# Mutations in a minibinder against 6-O-methylguanine DNA methyltransferase

The target is 6-O-methylguanine DNA methyltransferase from Chloroflexales.

Target sequence: MDVTPPLYARIYLLCGQIPSGMVTSYGDVAAMVGGGCDARTVGEALRAIGEHAPDVPWQRIVSQDGVISTRGLEQRRLLESEGVAFDRRARVLMLYHRWGGPGAEFAAAHRFGPPPPHDDAPEQLELF

Starting binder sequence: MSEEEILYEKVLKKAKKILNKSINNLKEEVFAVPPEDREELLNKLLELMVADIEDVWELAGFEPDPELIEEQKAILIKVYEEIMKEQ

Folding the sequences together gives this model.
């Protein structure tokens, strides 16, 4: 297990830029990495971090709407220790904690694209 | 059109938006996790989608038409079956 797949190395490099207290989604990582990367591959890469990149902050990757696995109690504990807030249905408050991507200089140097746009405001607020 | 009818149509449009947006993303999100966790996550995502739709109706003070509820459930059952069959 000496060789990190090139695509995994890009995923790890990008994820290493996520600040404490911020999160992103598997799909957003895939979009910023580009090159046909998809959320499945991001998930596979994150499961392999112990072999290739043990310091990658895997806890900061969640679903698009801030959902974490029901078996991810350790993920929630880690995120809470970083100051990440959850709503009453145990989703990360994406309006406040969604990462906007790496800085422009880093993104240009490593050829990362921007994250897709998101409207994280609760749908209920837009009724009125 | 009355103010009540205008609000009802706005709520209906929002509920359909929630349903359609979440369905388009479900497969991608579910397949990002290990196979043994996919069914549990899918059920959680579908339950949260239903809860979000119910919140929109409740906030507006309406009870949705029972036929709309049945139509929604039928759509979600089909989506569940499609995703579980594919994995």

All structures and binding outcomes here are computed, and none is measured.

## K44R and A51L

The K44R/A51L mutant is predicted to bind about as strongly as the starting design, which remains the incumbent. In the binder's second helix, K44 rests against target V67 and hydrogen-bonds to the backbone of target I68, whereas arginine bonds to the backbone of target R89. Leucine at 51 keeps alanine's contact with that same arginine, and binder D52 gains a salt bridge to it. The exchange appears roughly even.

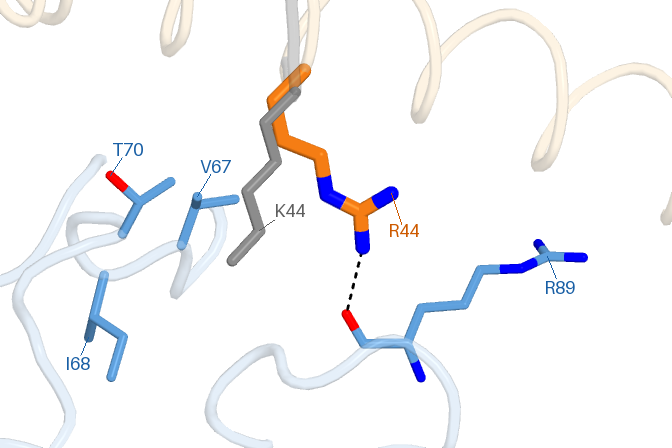
K44R near target V67, I68, T70 and R89, with the old side chain gray, the new one orange and target residues blue. Dashes in these pictures mark polar contacts in a single prediction; the text counts only contacts that most of the models share.

## E28Q, E29Y, F31Y and L59I

The predicted consequence of E28Q, E29Y, F31Y and L59I for complex formation is a large loss. In the incumbent's first helix, E28 meets target A39, F31 grazes target R40, and E29 lies against target S63 and Q64, hydrogen-bonding to the latter's backbone. L59, in the second helix, contacts target Q124, L127 and F128. The mutant cannot be placed reliably, so the responsible mutation is unclear.

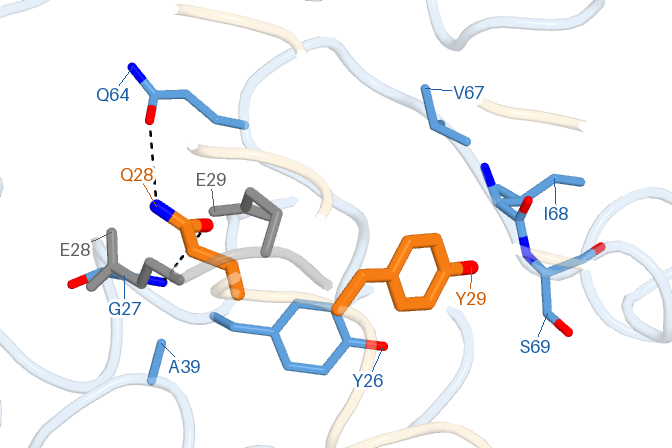
E29Y and E28Q near target Y26, G27, A39 and Q64.

## E28L and E29L

For the E28L/E29L mutant, the modelled interface binds far worse, with no dependable docking position. Leucine can neither reproduce E29's hydrogen bond to the target Q64 backbone nor supply negative charge. This stretch of the first helix may need polar side chains, although the two positions are not tested separately.

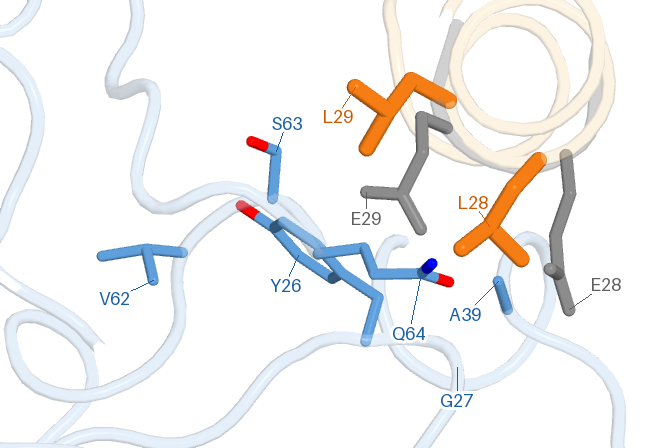
E29L and E28L overlaid on the incumbent's pose, near target Y26, A39, S63 and Q64.

## V11W and K44W

With V11W and K44W, predicted affinity falls. Tryptophan at 11, in the first helix, keeps valine's contact with target L127, but binder K10 loses its hydrogen bond to that residue and binder V56 loses contact with it. Tryptophan at 44 leaves target V67 and I68 for T70, which binder E40 no longer lies against. The large rings may be displacing useful neighbors.

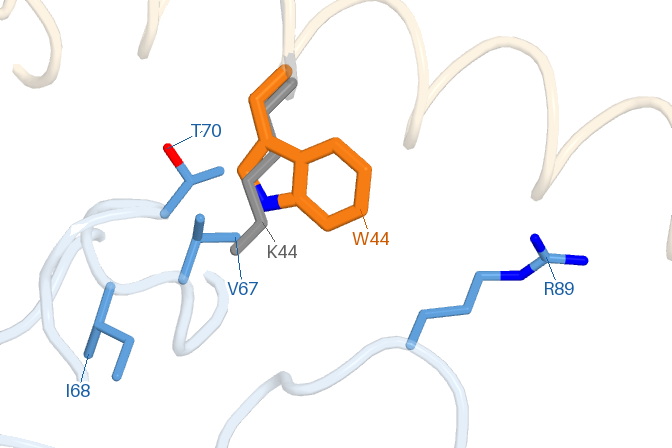
K44W near target V67, I68, T70 and R89.

## K21A, A32V, A51V and D55N

The K21A/A32V/A51V/D55N mutant is expected to bind much less strongly, and its placement is uncertain. Binder K21 only brushes target E123 in the incumbent, and A51 contacts target R89. Binder A32 nestles against target Y26 and A39, its backbone hydrogen-bonding to target R47, while binder D55 forms salt bridges with target R88 and R89. Crowding at 32 and lost charge at 55 are both plausible causes.

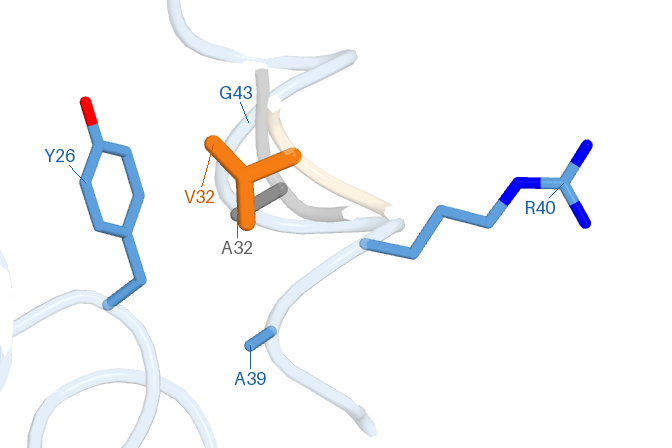
A32V overlaid on the incumbent's pose, near target Y26, A39, R40 and G43.

## E28D and E40R

Together, E28D and E40R make little predicted difference to complex formation, and the incumbent stays. The shorter aspartate at 28 nearly loses touch with target A39. Arginine at 40, in the second helix, gives up glutamate's hydrogen bond to target T70, and binder D37 loses its salt bridge to target R71. These contacts appear dispensable in this setting.

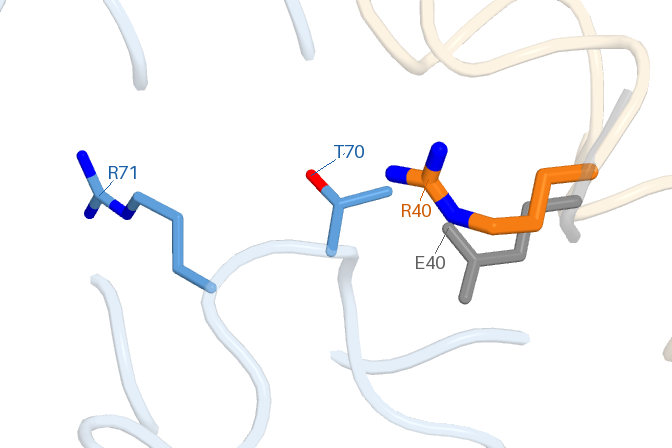
E40R near target T70 and R71.

## I18K and E29S

For the I18K/E29S mutant, the computed interface binds worse. Lysine at 18, in the first helix, keeps isoleucine's contact with target E123 and adds a salt bridge. Serine at 29, however, hardly reaches target S63 and Q64 and lacks the hydrogen bond to the latter's backbone. Binder K10 and V56 also loosen against target L127. The new charge pair apparently does not offset these losses.

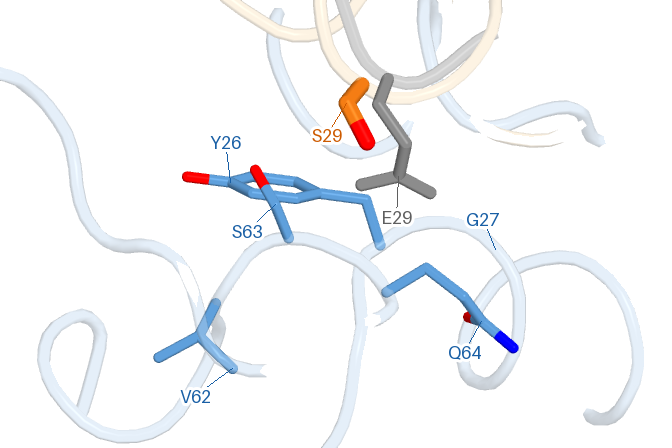
E29S near target Y26, S63 and Q64.

## E29M and D55S

With E29M and D55S, predicted affinity falls sharply, and no reliable complex emerges. Each mutation removes a carboxylate, which at 29 bonds to the target Q64 backbone and at 55 pairs with target R88 and R89. Methionine is a poor hydrogen-bond acceptor and serine is short and neutral, so either could contribute.

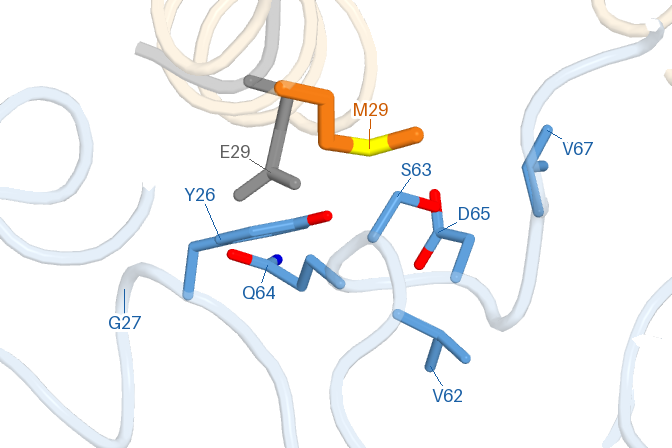
E29M overlaid on the incumbent's pose, near target S63, Q64, D65 and V67.

## K10L and K44L

The K10L/K44L mutant is predicted to bind about as strongly as the incumbent and is not kept. Leucine at 10, in the first helix, loses both lysine's contact with target L127 and its hydrogen bond to that backbone. Leucine at 44 still meets target V67 but cannot bond to I68. A new salt bridge from binder K17 to target E123 may compensate.

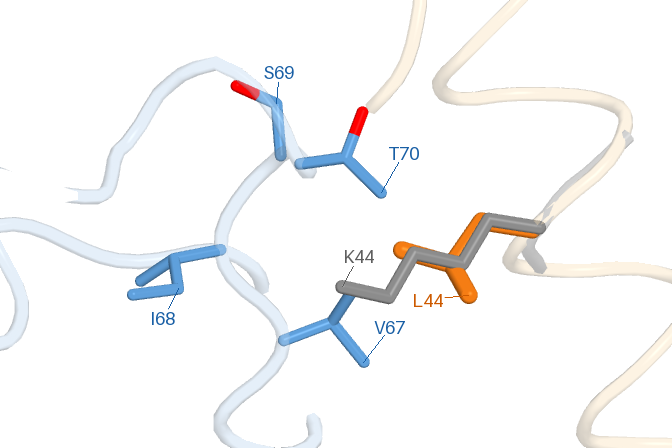
K44L near target V67, I68, S69 and T70.

## K13R, K14Y, V33G and K44L

The modelled consequence of K13R, K14Y, V33G and K44L is a loss in binding. Tyrosine at 14 trades lysine's salt bridges with target E123 and E126 for contact with E126 and L127 and a hydrogen bond to the E126 backbone. Binder position 13 stays clear of the target, loop position 33 still skims target R47, and L44 only grazes target V67. Binder E29 loosens against target Q64 and binder A32 leaves target A39, suggesting a less favorable seating.

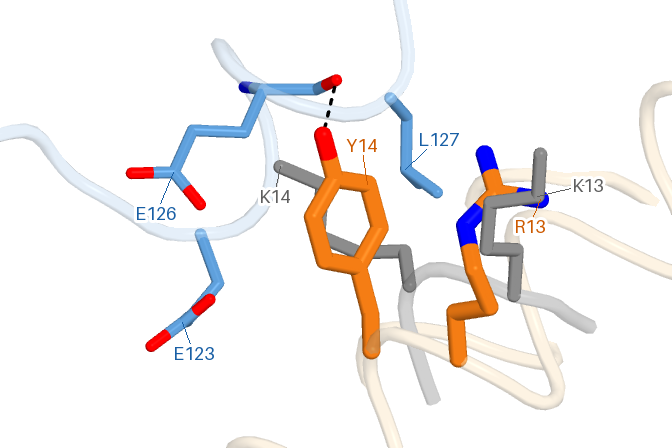
K14Y and K13R near target E123, E126 and L127.

## K10R and K14A

For the K10R/K14A mutant, the predicted interface binds better, and it becomes the incumbent. Arginine at 10 preserves the contact and backbone hydrogen bond with target L127. Alanine at 14 surrenders the salt bridges to target E123 and E126, but binder K17 now pairs with target D119 and meets E123, and binder L7 reaches target F128. Binder K44 loses its bond to target I68. The first helix may settle better against the target's C-terminal segment, though neither mutation can be credited alone.

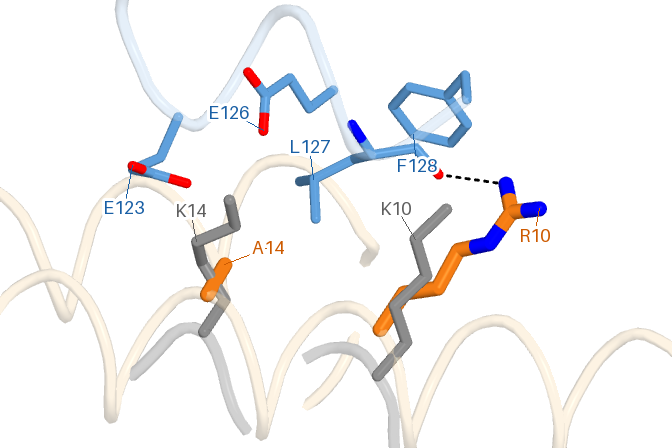
K10R and K14A near target E123, E126, L127 and F128.

## K21R, E29D, D37N and K44Q

With K21R, E29D, D37N and K44Q, predicted affinity rises, and all four join R10 and A14 in the new incumbent. Arginine at 21 replaces a hydrogen bond to the target D119 backbone with salt bridges to target D65 and E123, despite lying near the positive target R91. Aspartate at 29 keeps a carboxylate and the bond to the target Q64 backbone.

In the second helix, asparagine at 37 turns a salt bridge with target R71 into a hydrogen bond. Glutamine at 44, where lysine had disengaged, lies against target V67 and T70 and bonds to the I68 backbone. The new contacts at 21 and 44 could explain the gain, but neither is isolated.

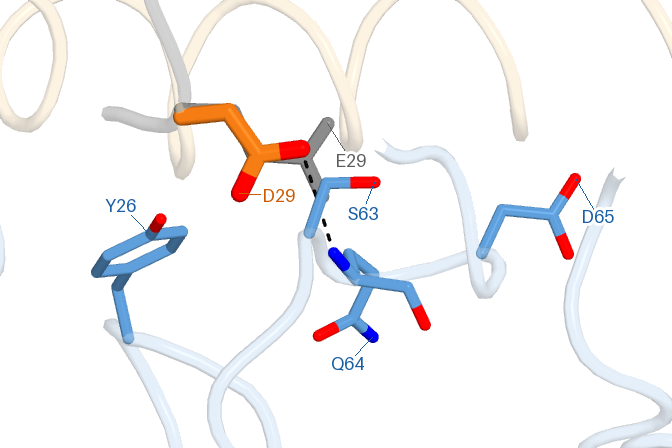
E29D near target Y26, S63, Q64 and D65.

## E28R and A32F

The E28R/A32F mutant is expected to bind much less strongly, and the prediction finds no settled position for it. In the incumbent, binder E28 now contacts target Q64, while A32 remains close against target Y26 and A39. Phenylalanine probably needs more room than this site offers, and the charge reversal at 28 may add to the cost.

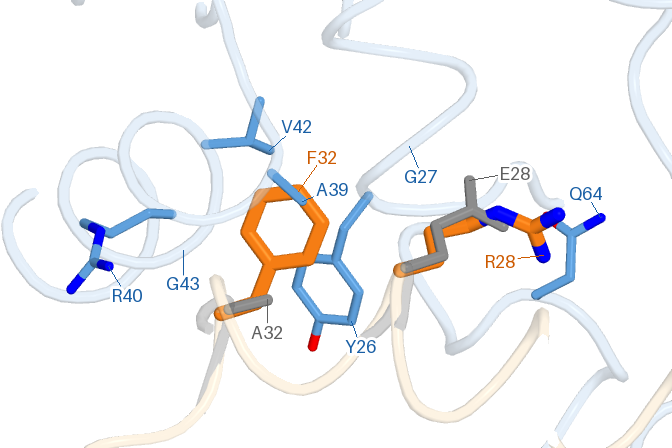
A32F and E28R overlaid on the incumbent's pose, near target Y26, A39, G43 and Q64.

## R21N, F31Y, P34L and L48A

R21N, F31Y, P34L and L48A bring a large predicted loss in complex formation, leaving the pose unresolved. Asparagine at 21 cannot form salt bridges with target D65 and E123. Alanine at 48, in the second helix, removes most of a side chain that lies against target V67, R89 and R91. Binder F31 and loop residue P34 contact target R40 and R47, respectively, so every mutation alters the interface and none can be singled out.

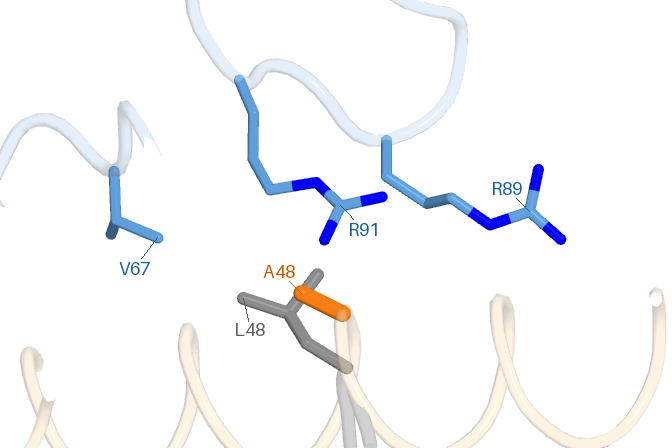
L48A near target V67, R89 and R91.

## F31M and D55N

For the F31M/D55N mutant, the modelled interface binds worse. Methionine at 31 retains phenylalanine's contact with target R40. Asparagine at 55 loses the salt bridges to target R88 and R89, keeping only glancing contact with R88 and Q124, and binder L59 slips off target L127. Because asparagine resembles aspartate in size, the missing charge is the likelier explanation.

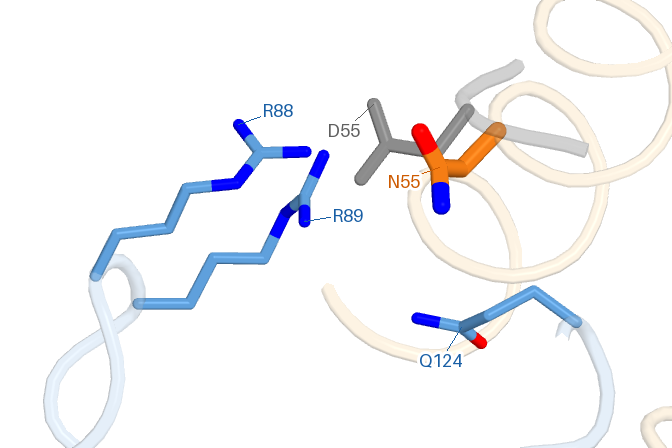
D55N near target R88, R89 and Q124.

## E28D and A32R

With E28D and A32R, predicted affinity falls steeply. Aspartate at 28 still meets target Q64. Arginine at 32 stays against target Y26 and A39 and hydrogen-bonds to S63, but the backbone bond to target R47 disappears. Binder D29 also loses its hold on target S63 and Q64. Since E28D was tolerated earlier alongside E40R, the bulky arginine is the stronger suspect.

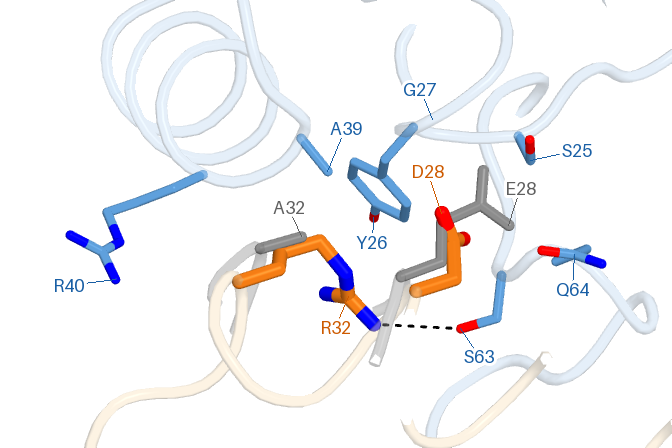
A32R and E28D near target Y26, A39, S63 and Q64.

## R21S and Q44A

The R21S/Q44A mutant is predicted to bind much less strongly. Serine at 21 offers a hydrogen bond to target D65 in place of arginine's salt bridges to D65 and E123. Alanine at 44 loses glutamine's contacts with target V67, I68 and T70. Both side chains are probably too short for these partners, although their separate costs are unknown.

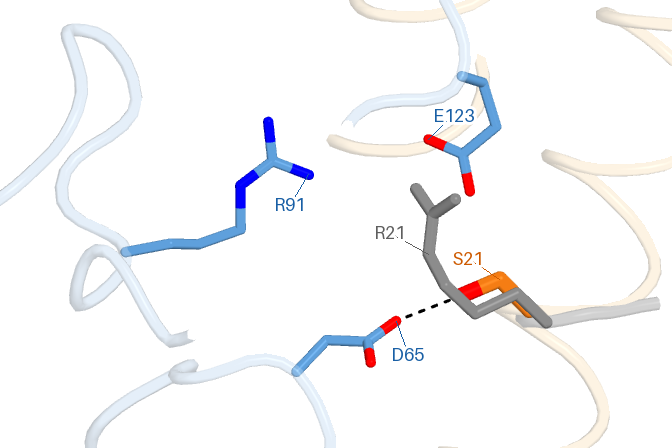
R21S near target D65, R91 and E123.

## The resulting design

The best design carries K10R, K14A, K21R, E29D, D37N and K44Q. It is predicted to bind better than the starting design, with a confidently modelled interface.

Final binder sequence: MSEEEILYERVLKAAKKILNRSINNLKEDVFAVPPENREELLNQLLELMVADIEDVWELAGFEPDPELIEEQKAILIKVYEEIMKEQ

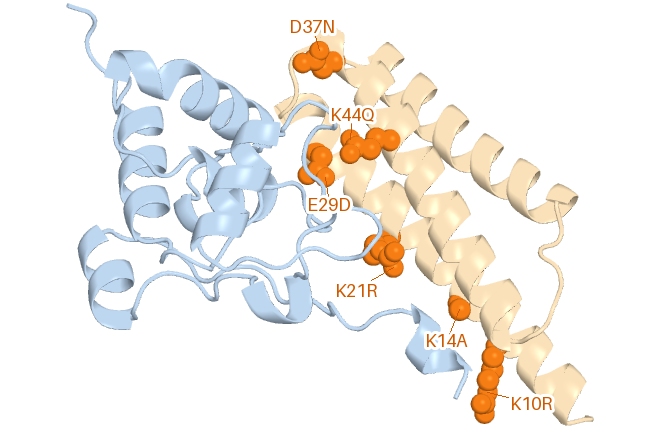
The whole final complex, with the target pale blue, the binder pale orange and side chains that differ from the start as orange spheres.

## What the target favors

Because every mutant combines mutations, preferences at single positions are inferences. The predictions most consistently favor a carboxylate at binder position 29, beside target S63 and Q64, and a small alanine at 32, against target Y26 and A39. They also favor aspartate at 55, facing target R88 and R89, and a long positive side chain at 21, with arginine spanning target D65 and E123.

In the best design, binder R10, V56 and L59 hold target L127, binder L48 covers target V67, R89 and R91, and binder D52 pairs with target R91. Glutamine at 44 suits the target's V67 to T70 loop, though arginine and leucine are tolerated in some combinations. Position 14 does not appear to need its salt bridges.

The predictions argue against neutral replacements at 29 or 55, larger residues at 32, and short neutral ones at 21. Added aromatic bulk at 11, 14 or 44 also appears only in mutants predicted to bind more weakly.